Interviewer: The target is a peptidase C51 domain-containing protein from Clostridia.

Target sequence: MCTRIKLAEIAKTEALRPFHGTLLNEESNIQPIVHLFPRWSVEKADRNWCAGFVYYCCMRAGFLFPYSPAECVSCSLAGCGGWEDFAIGDKRIEYHVGNDEKFIPESGDIVLYDRVFINLEHDHIGIVIENKTNTIIVAEGNTFNDNISRILERNKDEHIRAYIRIPNHFSYYQES

Starting minibinder: MKTRKEKLIEKLESMIERADEEAKRYLKFLLHEVKKAEEEEIEFVAKAALAHKELNEEILGEYIEEMKEFLQ

In silico complex, binder last:
Amino acid sequence: MCTRIKLAEIAKTEALRPFHGTLLNEESNIQPIVHLFPRWSVEKADRNWCAGFVYYCCMRAGFLFPYSPAECVSCSLAGCGGWEDFAIGDKRIEYHVGNDEKFIPESGDIVLYDRVFINLEHDHIGIVIENKTNTIIVAEGNTFNDNISRILERNKDEHIRAYIRIPNHFSYYQES
Amino acid sequence: MKTRKEKLIEKLESMIERADEEAKRYLKFLLHEVKKAEEEEIEFVAKAALAHKELNEEILGEYIEEMKEFLQ
């Protein structure tokens, strides 16, 4: 069925496609992500699709939840703030602050970042592929605000705001 | 006189009755989404279901064709 390990495998594959928004002399290929959200378009999503990429990968892995769960009061899951709202609001989902030394991130955990792009809270998000001692390997959409998806190695530092862990086989409308 | 939403609900309920357990899981999720949606949102909800590319094709194969037909 759907597992966080499967999510990590899908995120790795999809990040290496790669997805990209509008680039000089290249047409976007992020329509599969954009079309999961109402009233979104490539133009509106350009350089703003990191959270949408994470949602897309979750849906591809078979996790089932709406693009804007009831807990999302700030924005839909097309925004990083929506992911925080969802994880804090739904007690079935684990939310672990980034400096929690007792928490060990795993493949398929979602990582939420502070002040990576534009010096704002929860301004970036990705999917953990591999945990290492001082770093994590992460699949991301719109990495470095470059409008392209990548796999990269990121330091475990103060920019990690939180990890979000969705239980395996999660389906929003069911008790699991 | 049935609305487009009511027609989609009936179609999904029929698909659910015929589906194996994996397909039922996804179809029941879609049914919840359709029931929550306003009439003007129904086309979006149906299109979003089709955007679930590989999972939909592996699990929902024939049901995807019924959904495409509904959108016509």
């Amino acid at each position: 069925m759907c597992t966080r390990i499967k999510l990590a495998e899908i995120a790795k594959t999809e990040a290496l496609r790669p997805f990209h928004g509008t680039l000089l002399n290249e047409e976007s290929n992020i329509q599969p992500i954009v079309h999961l959200f109402p009233r979104w378009s490539v133009e509106k999503a350009d350089r703003n699709w990191c959270a949408g990429f994470v949602y897309y990968c979750c849906m591809r892995a078979g996790f089932l939840f709406p693009y804007s769960p009831a807990e999302c009061v700030s924005c839909s899951l097309a925004g990083c703030g929506g992911w925080e709202d969802f994880a804090i609001g739904d007690k079935r989902i684990e939310y672990h602050v980034g400096n929690d030394e007792k928490f060990i991130p795993e493949s398929g955990d979602i990582v939420l970042y502070d002040r990576v792009f534009i010096n704002l809270e929860h301004d970036h998000i990705g999917i953990v592929i591999e945990n290492k001692t001082n770093t994590i390997i992460v699949a991301e959409g719109n990495t470095f605000n470059d409008n392209i998806s990548r796999i990269l190695e990121r330091n475990k530092d103060e920019h990690i705001r939180a990890y979000i862990r969705i239980p395996n086989h999660f389906s929003y409308y069911q008790e699991s | 006189m049935k609305t487009r939403k009511e027609k989609l609900i009936e179609k999904l309920e029929s698909m659910i009755e015929r589906a194996d357990e994996e397909a039922k899981r996804y179809l029941k999720f879609l049914l919840h989404e359709v029931k929550k949606a306003e009439e003007e949102e129904i086309e979006f909800v149906a299109k979003a279901a089709l955007a679930h590319k590989e999972l939909n094709e592996e699990i929902l194969g024939e049901y995807i064709e019924e959904m495409k037909e509904f959108l016509q």

Designer: All structures and binding outcomes here are computed, and none is measured.

Interviewer: What does the binder substitution F44D do?

Designer: It is expected to help. On the binder's third helix, F44 lies against target L36, F37, P38 and Y67. Aspartate keeps only P38 of these but forms a salt bridge with target R39, suggesting that charge suits this spot better than aromatic bulk. This becomes the baseline.

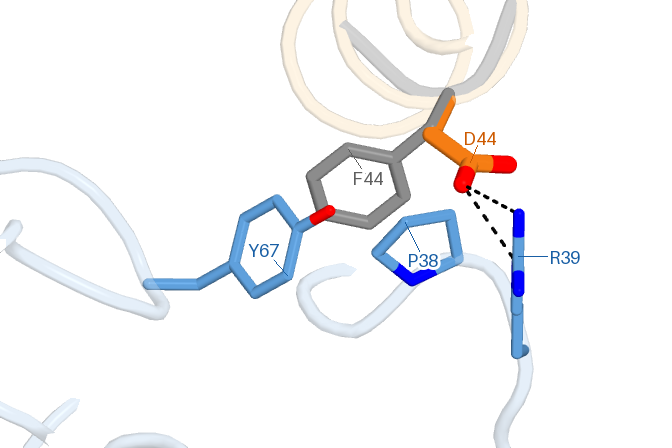
F44D near target P38, R39 and Y67, with the old side chain gray, the new one orange and target residues blue. Dashes in these pictures mark polar contacts in a single prediction; the text counts only contacts that most of the models share.

Interviewer: And D44Q+K47Q?

Designer: That is a far poorer predicted binder. Neutral Q44 replaces the salt bridge to target R39 with a hydrogen bond, while position 47 only grazes the target either way. The lost charge is a plausible cause, though not isolated.

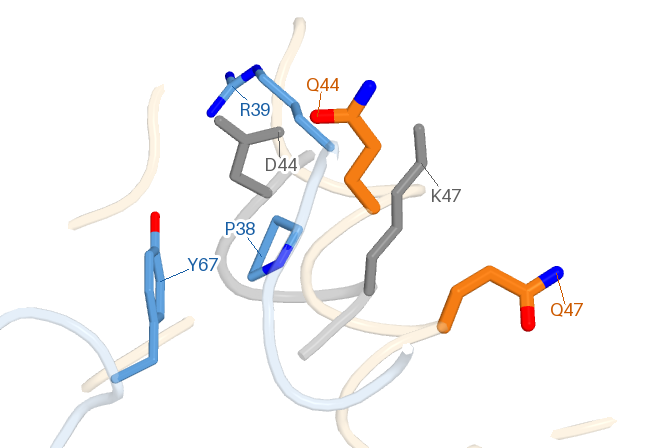
D44Q+K47Q beside target P38, R39 and Y67.

Interviewer: How about K47R+A51F?

Designer: It underperforms in silico. Position 47 stays peripheral. Binder A51 nestles against target H35 and L36, whereas phenylalanine keeps only H35, perhaps because the ring fits poorly there.

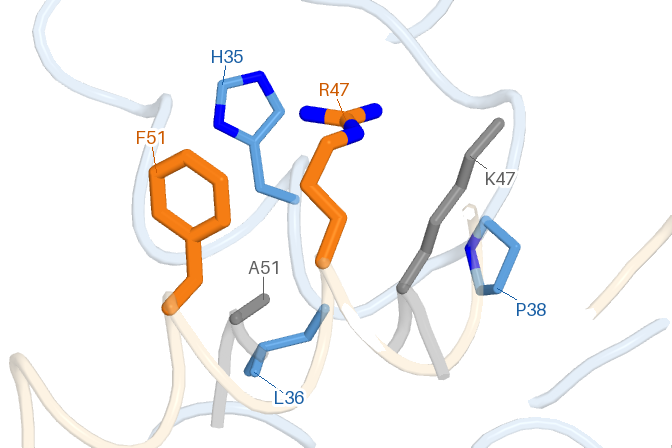
K47R+A51F with target H35, L36 and P38.

Interviewer: What comes of H32N+L55A?

Designer: It is expected to be a stronger binder and becomes the baseline. Position 32, on the second helix, still touches target Y173. Alanine gives up leucine's contacts with target L36 and Y56, but its backbone hydrogen-bonds to target R60, and binder H52 now reaches L36. A smaller side chain may let the helix settle, although either substitution could be responsible.

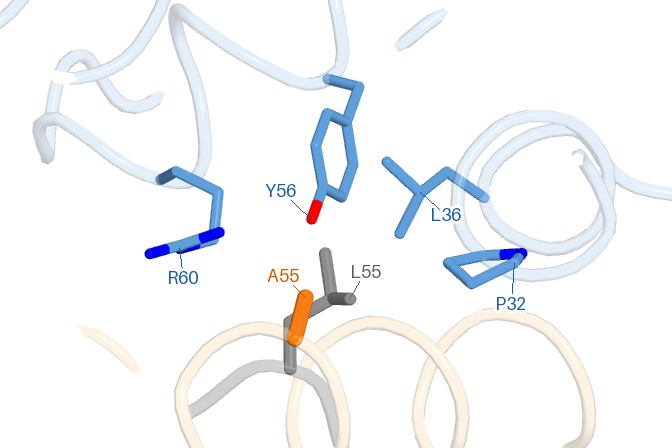
L55A near target P32, L36, Y56 and R60.

Interviewer: What about H52L?

Designer: It is computed to be about neutral, so H52 stays. Leucine keeps target M59 and loses L36, while binder F29 picks up M59, which may compensate. Binder K36 also loses its hydrogen bond to target Y173.

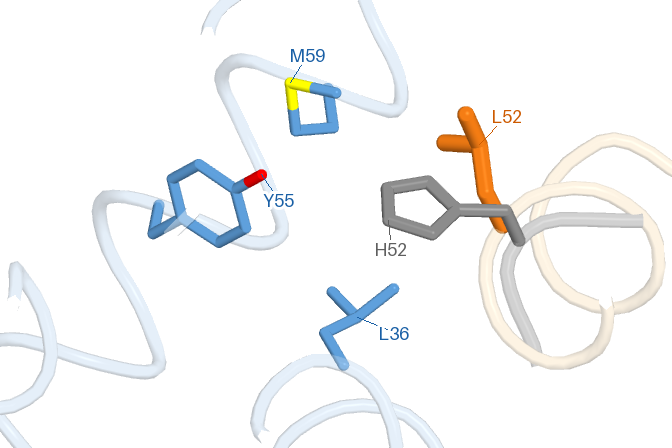
H52L beside target L36, Y55 and M59.

Interviewer: And K36G?

Designer: That is expected to hurt. The lysine lies along target Y173 and hydrogen-bonds to it, while glycine makes no lasting contact. Since the previous round loses that bond without penalty, the cost may come from lost packing or glycine's tendency to loosen helices.

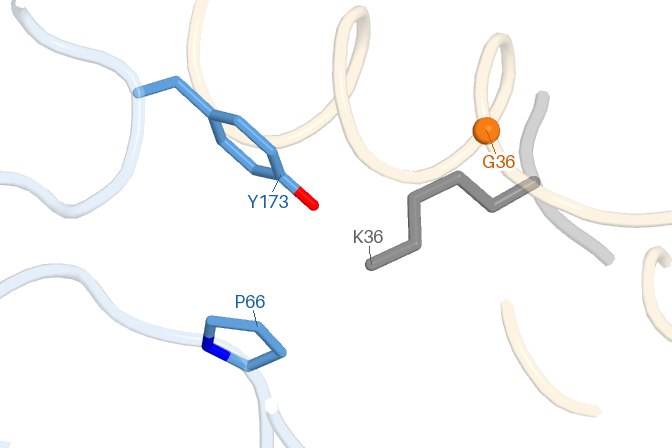
K36G with target P66 and Y173.

Interviewer: How does Y26W+E41W fare?

Designer: It is computed to be strongly unfavorable. W26 keeps target L64 and adds G62. W41 rests against target P38 and R39 but gives up glutamate's salt bridge to R39. Again, removing an acid near that arginine may matter, though the bulk at 26 could too.

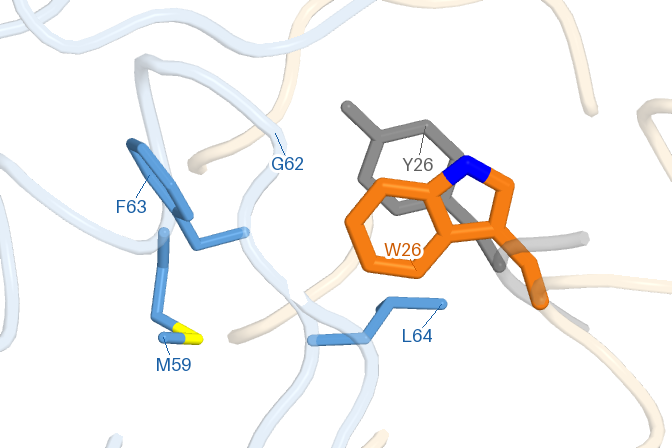
Y26W near target M59, G62, F63 and L64.

Interviewer: What does E21D+K53M do?

Designer: It outperforms in silico and is carried forward as the baseline. Neither position touches the target steadily, before or after, so the contacts don't explain the gain.

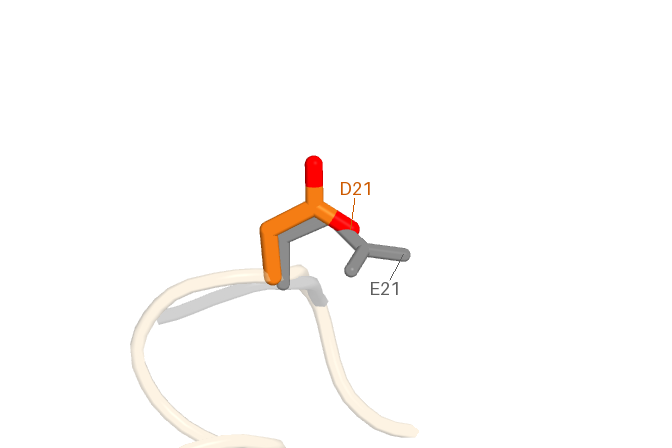
E21D, with no target residue close enough to draw.

Interviewer: And Y26L+N56L?

Designer: That is expected to be a weaker binder. L26 still meets target L64. In the loop after the third helix, N56 hydrogen-bonds to the backbone of target M59. Leucine's side chain cannot do that and leans on target R60 instead. Either change could carry the cost.

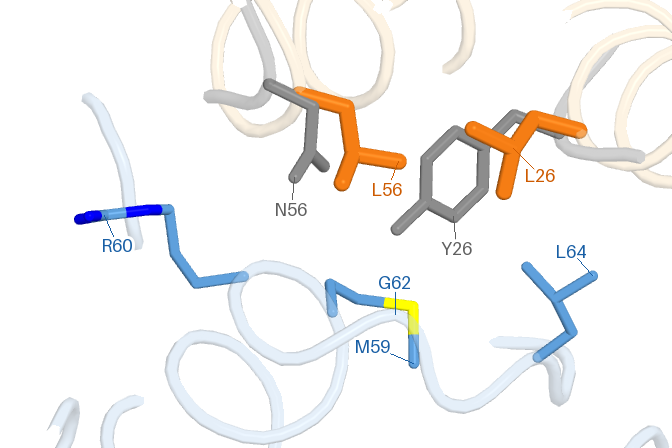
Y26L+N56L with target M59, R60, G62 and L64.

Interviewer: What happens with E33L?

Designer: Predicted binding hardly changes, and E33 stays. Leucine keeps target P66 and trades Y173 for Y67, and the hydrogen bonds from binder E33 and K36 to Y173 both disappear. Nonpolar contact may make up for them.

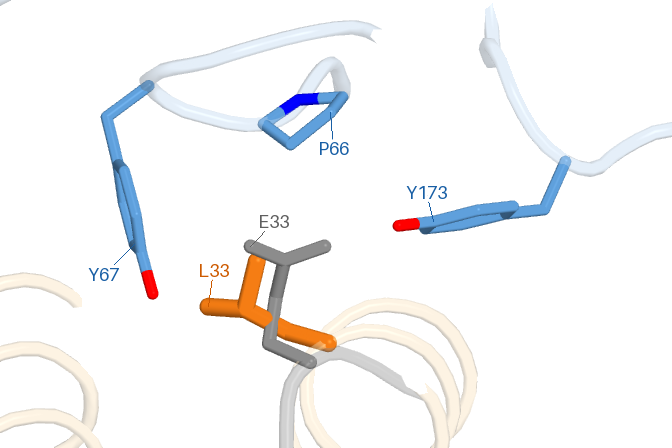
E33L beside target P66, Y67 and Y173.

Interviewer: How about V45M+A51N?

Designer: It underperforms badly in silico. Methionine loses valine's faint touch on target P38. N51 hydrogen-bonds to the backbone of target H35 but loses L36, while binder D44 and A48 lose their packing around target P38. This suggests the third helix sits less well despite the new bond.

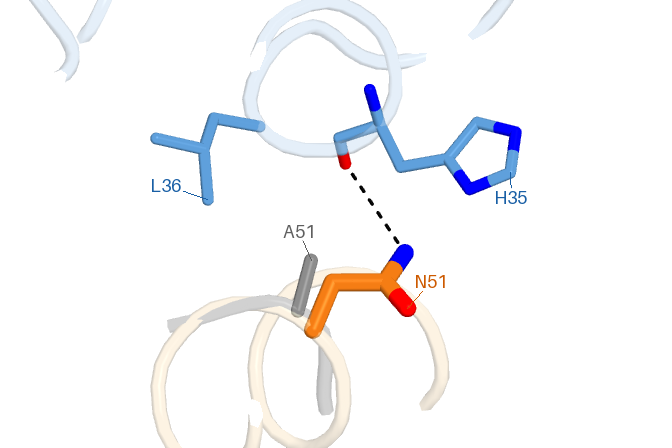
A51N against target H35 and L36.

Interviewer: And K36V+A55Y?

Designer: It is a poorer predicted binder. V36 loses target Y173. The new tyrosine reaches target P32, L36, Y56 and R60, but binder A48 loses target P38 and A51 loses target H35. The ring may displace its neighbors, though removing K36 could also account for the result.

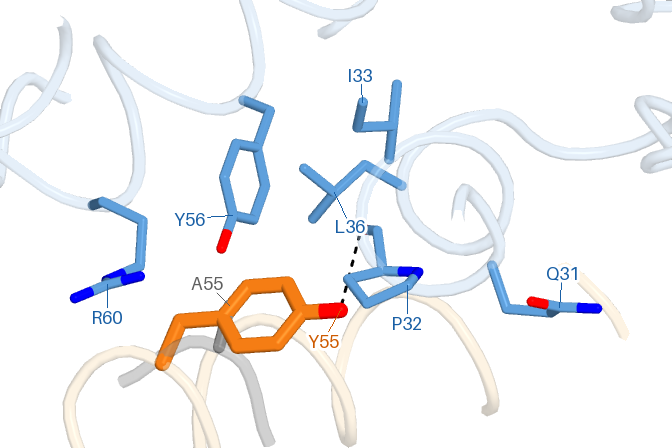
A55Y among target P32, L36, Y56 and R60.

Interviewer: What does Y26N do?

Designer: It performs about the same in silico and is not kept. Asparagine still touches target L64, so the ring seems dispensable. Binder N56 also loses its bond to target M59, which cautions against blaming that bond alone for the Y26L+N56L result.

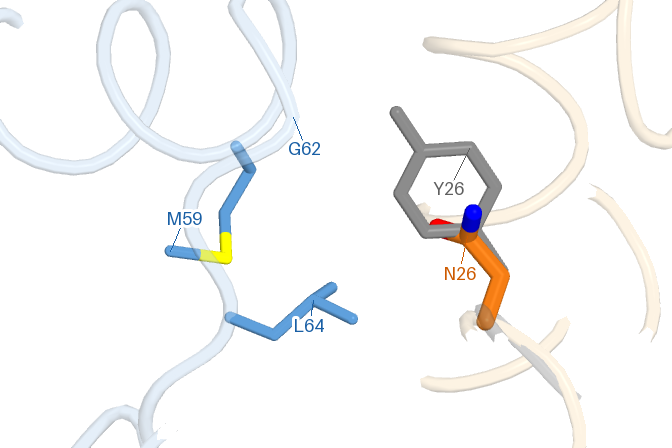
Y26N near target M59, G62 and L64.

Interviewer: What about F29Y+A51G?

Designer: That is expected to hurt considerably. Y29 keeps phenylalanine's contacts with target L64, F65, P66 and Y173, and adds hydrogen bonds to target Y55 and the F65 backbone. G51 only brushes target H35 and L36. Losing alanine's methyl group may cost packing and helix stability, but burying the new hydroxyl could also be unfavorable.

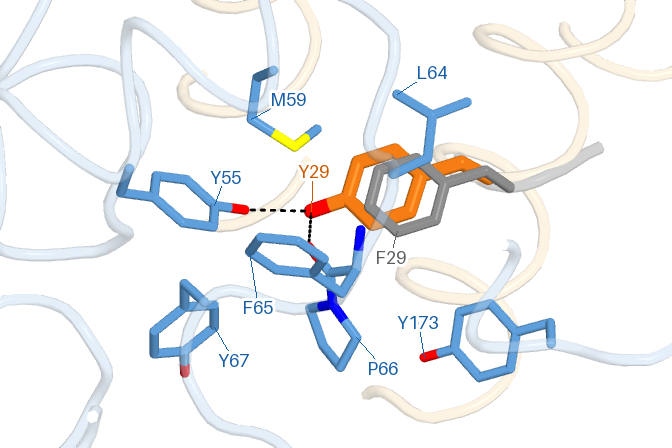
F29Y among target Y55, L64, F65, P66 and Y173.

Interviewer: And A48G+A51L?

Designer: It is expected to be a much weaker binder. G48 loses alanine's contact with target P38. L51 keeps target H35 and L36 and adds P32, yet binder H52 loses L36. Alanine may simply fit best at 51, though every replacement there comes with a second substitution.

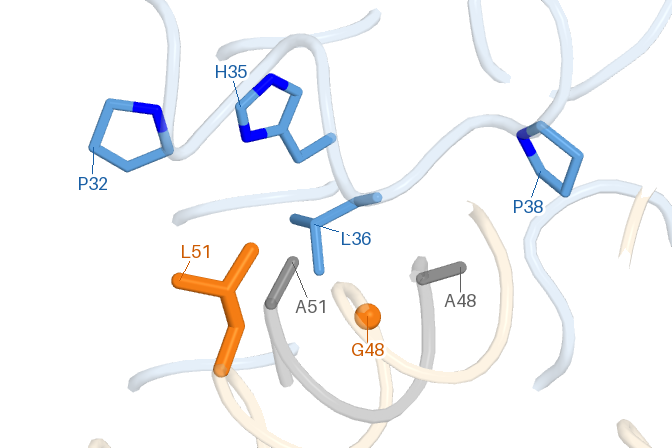
A48G+A51L with target P32, H35, L36 and P38.

Interviewer: How does E33Q+D44A do?

Designer: It is a far poorer predicted binder. Q33 keeps target P66 but loses Y173. A44 touches target P38 and R39, as aspartate does in this baseline, but carries no charge. Since E33L is tolerated, position 44 is the likelier cause: an acid can attract arginine even without a steady salt bridge.

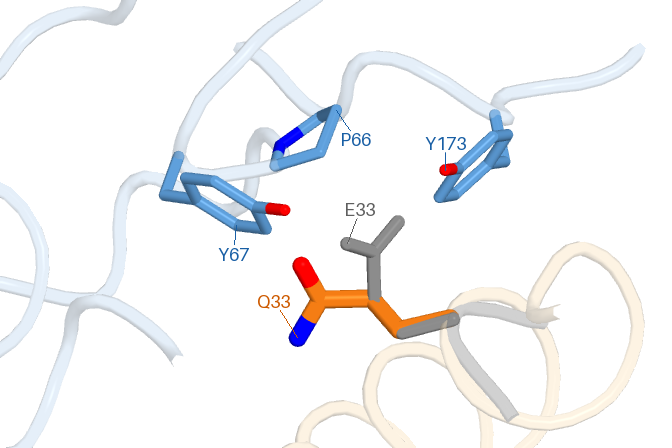
E33Q beside target P66, Y67 and Y173.

Interviewer: What comes of R25K?

Designer: It is computed to make little difference, so R25 remains. Lysine loses arginine's hydrogen bond to the backbone of target G62 and only skims L64. Binder Y26 and F29 gain contact with target M59, possibly offsetting that.

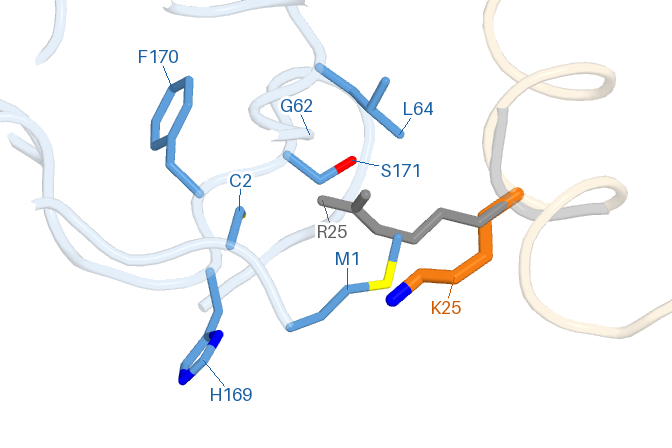
R25K near target G62, L64, H169 and F170.

Interviewer: And D44M+N56E?

Designer: The pair is computed to be unfavorable. M44 keeps contact with target P38 and R39 but lacks the charge. E56 rests against target R60 and loses the bond to the M59 backbone. That fits a preference for aspartate at 44, without separating the two effects.

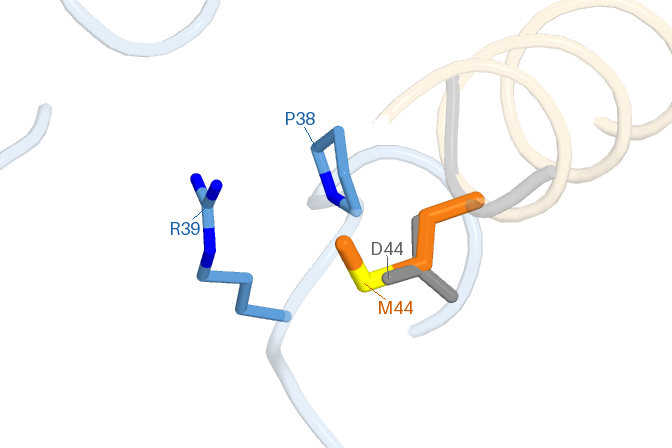
D44M beside target P38 and R39.

Interviewer: Which design is best overall?

Designer: The baseline carrying E21D+H32N+F44D+K53M+L55A. It is a far better predicted binder than the starting design, with a confidently modelled interface.

Final sequence: MKTRKEKLIEKLESMIERADDEAKRYLKFLLNEVKKAEEEEIEDVAKAALAHMEANEEILGEYIEEMKEFLQ

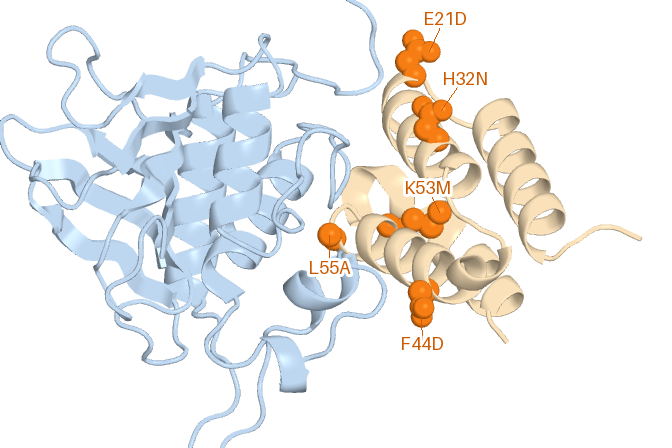
The final complex, with the target pale blue, the binder pale orange and side chains that differ from the start as orange spheres.

Interviewer: What does this target want from a binder?

Designer: The predictions favor two contact patches. On the binder's second helix, F29 lies against target L64, F65, P66 and Y173, and K36 adds a long side chain against Y173. Nearby positions are more forgiving, individually tolerating lysine at 25, asparagine at 26 and leucine at 33.

On the third helix, they favor aspartate at 44, and probably glutamate at 41, near target R39. Alanine appears to suit 48, 51 and 55, facing target P38, H35, L36 and R60, although that evidence comes from paired substitutions. Position 52 accepts histidine or leucine against target M59, and asparagine is the favored choice among those tried at 56.

The predictions argue against removing the acids near target R39, putting glycine in these helices, or enlarging those alanines. Extra contacts and hydrogen bonds do not by themselves make a better predicted binder.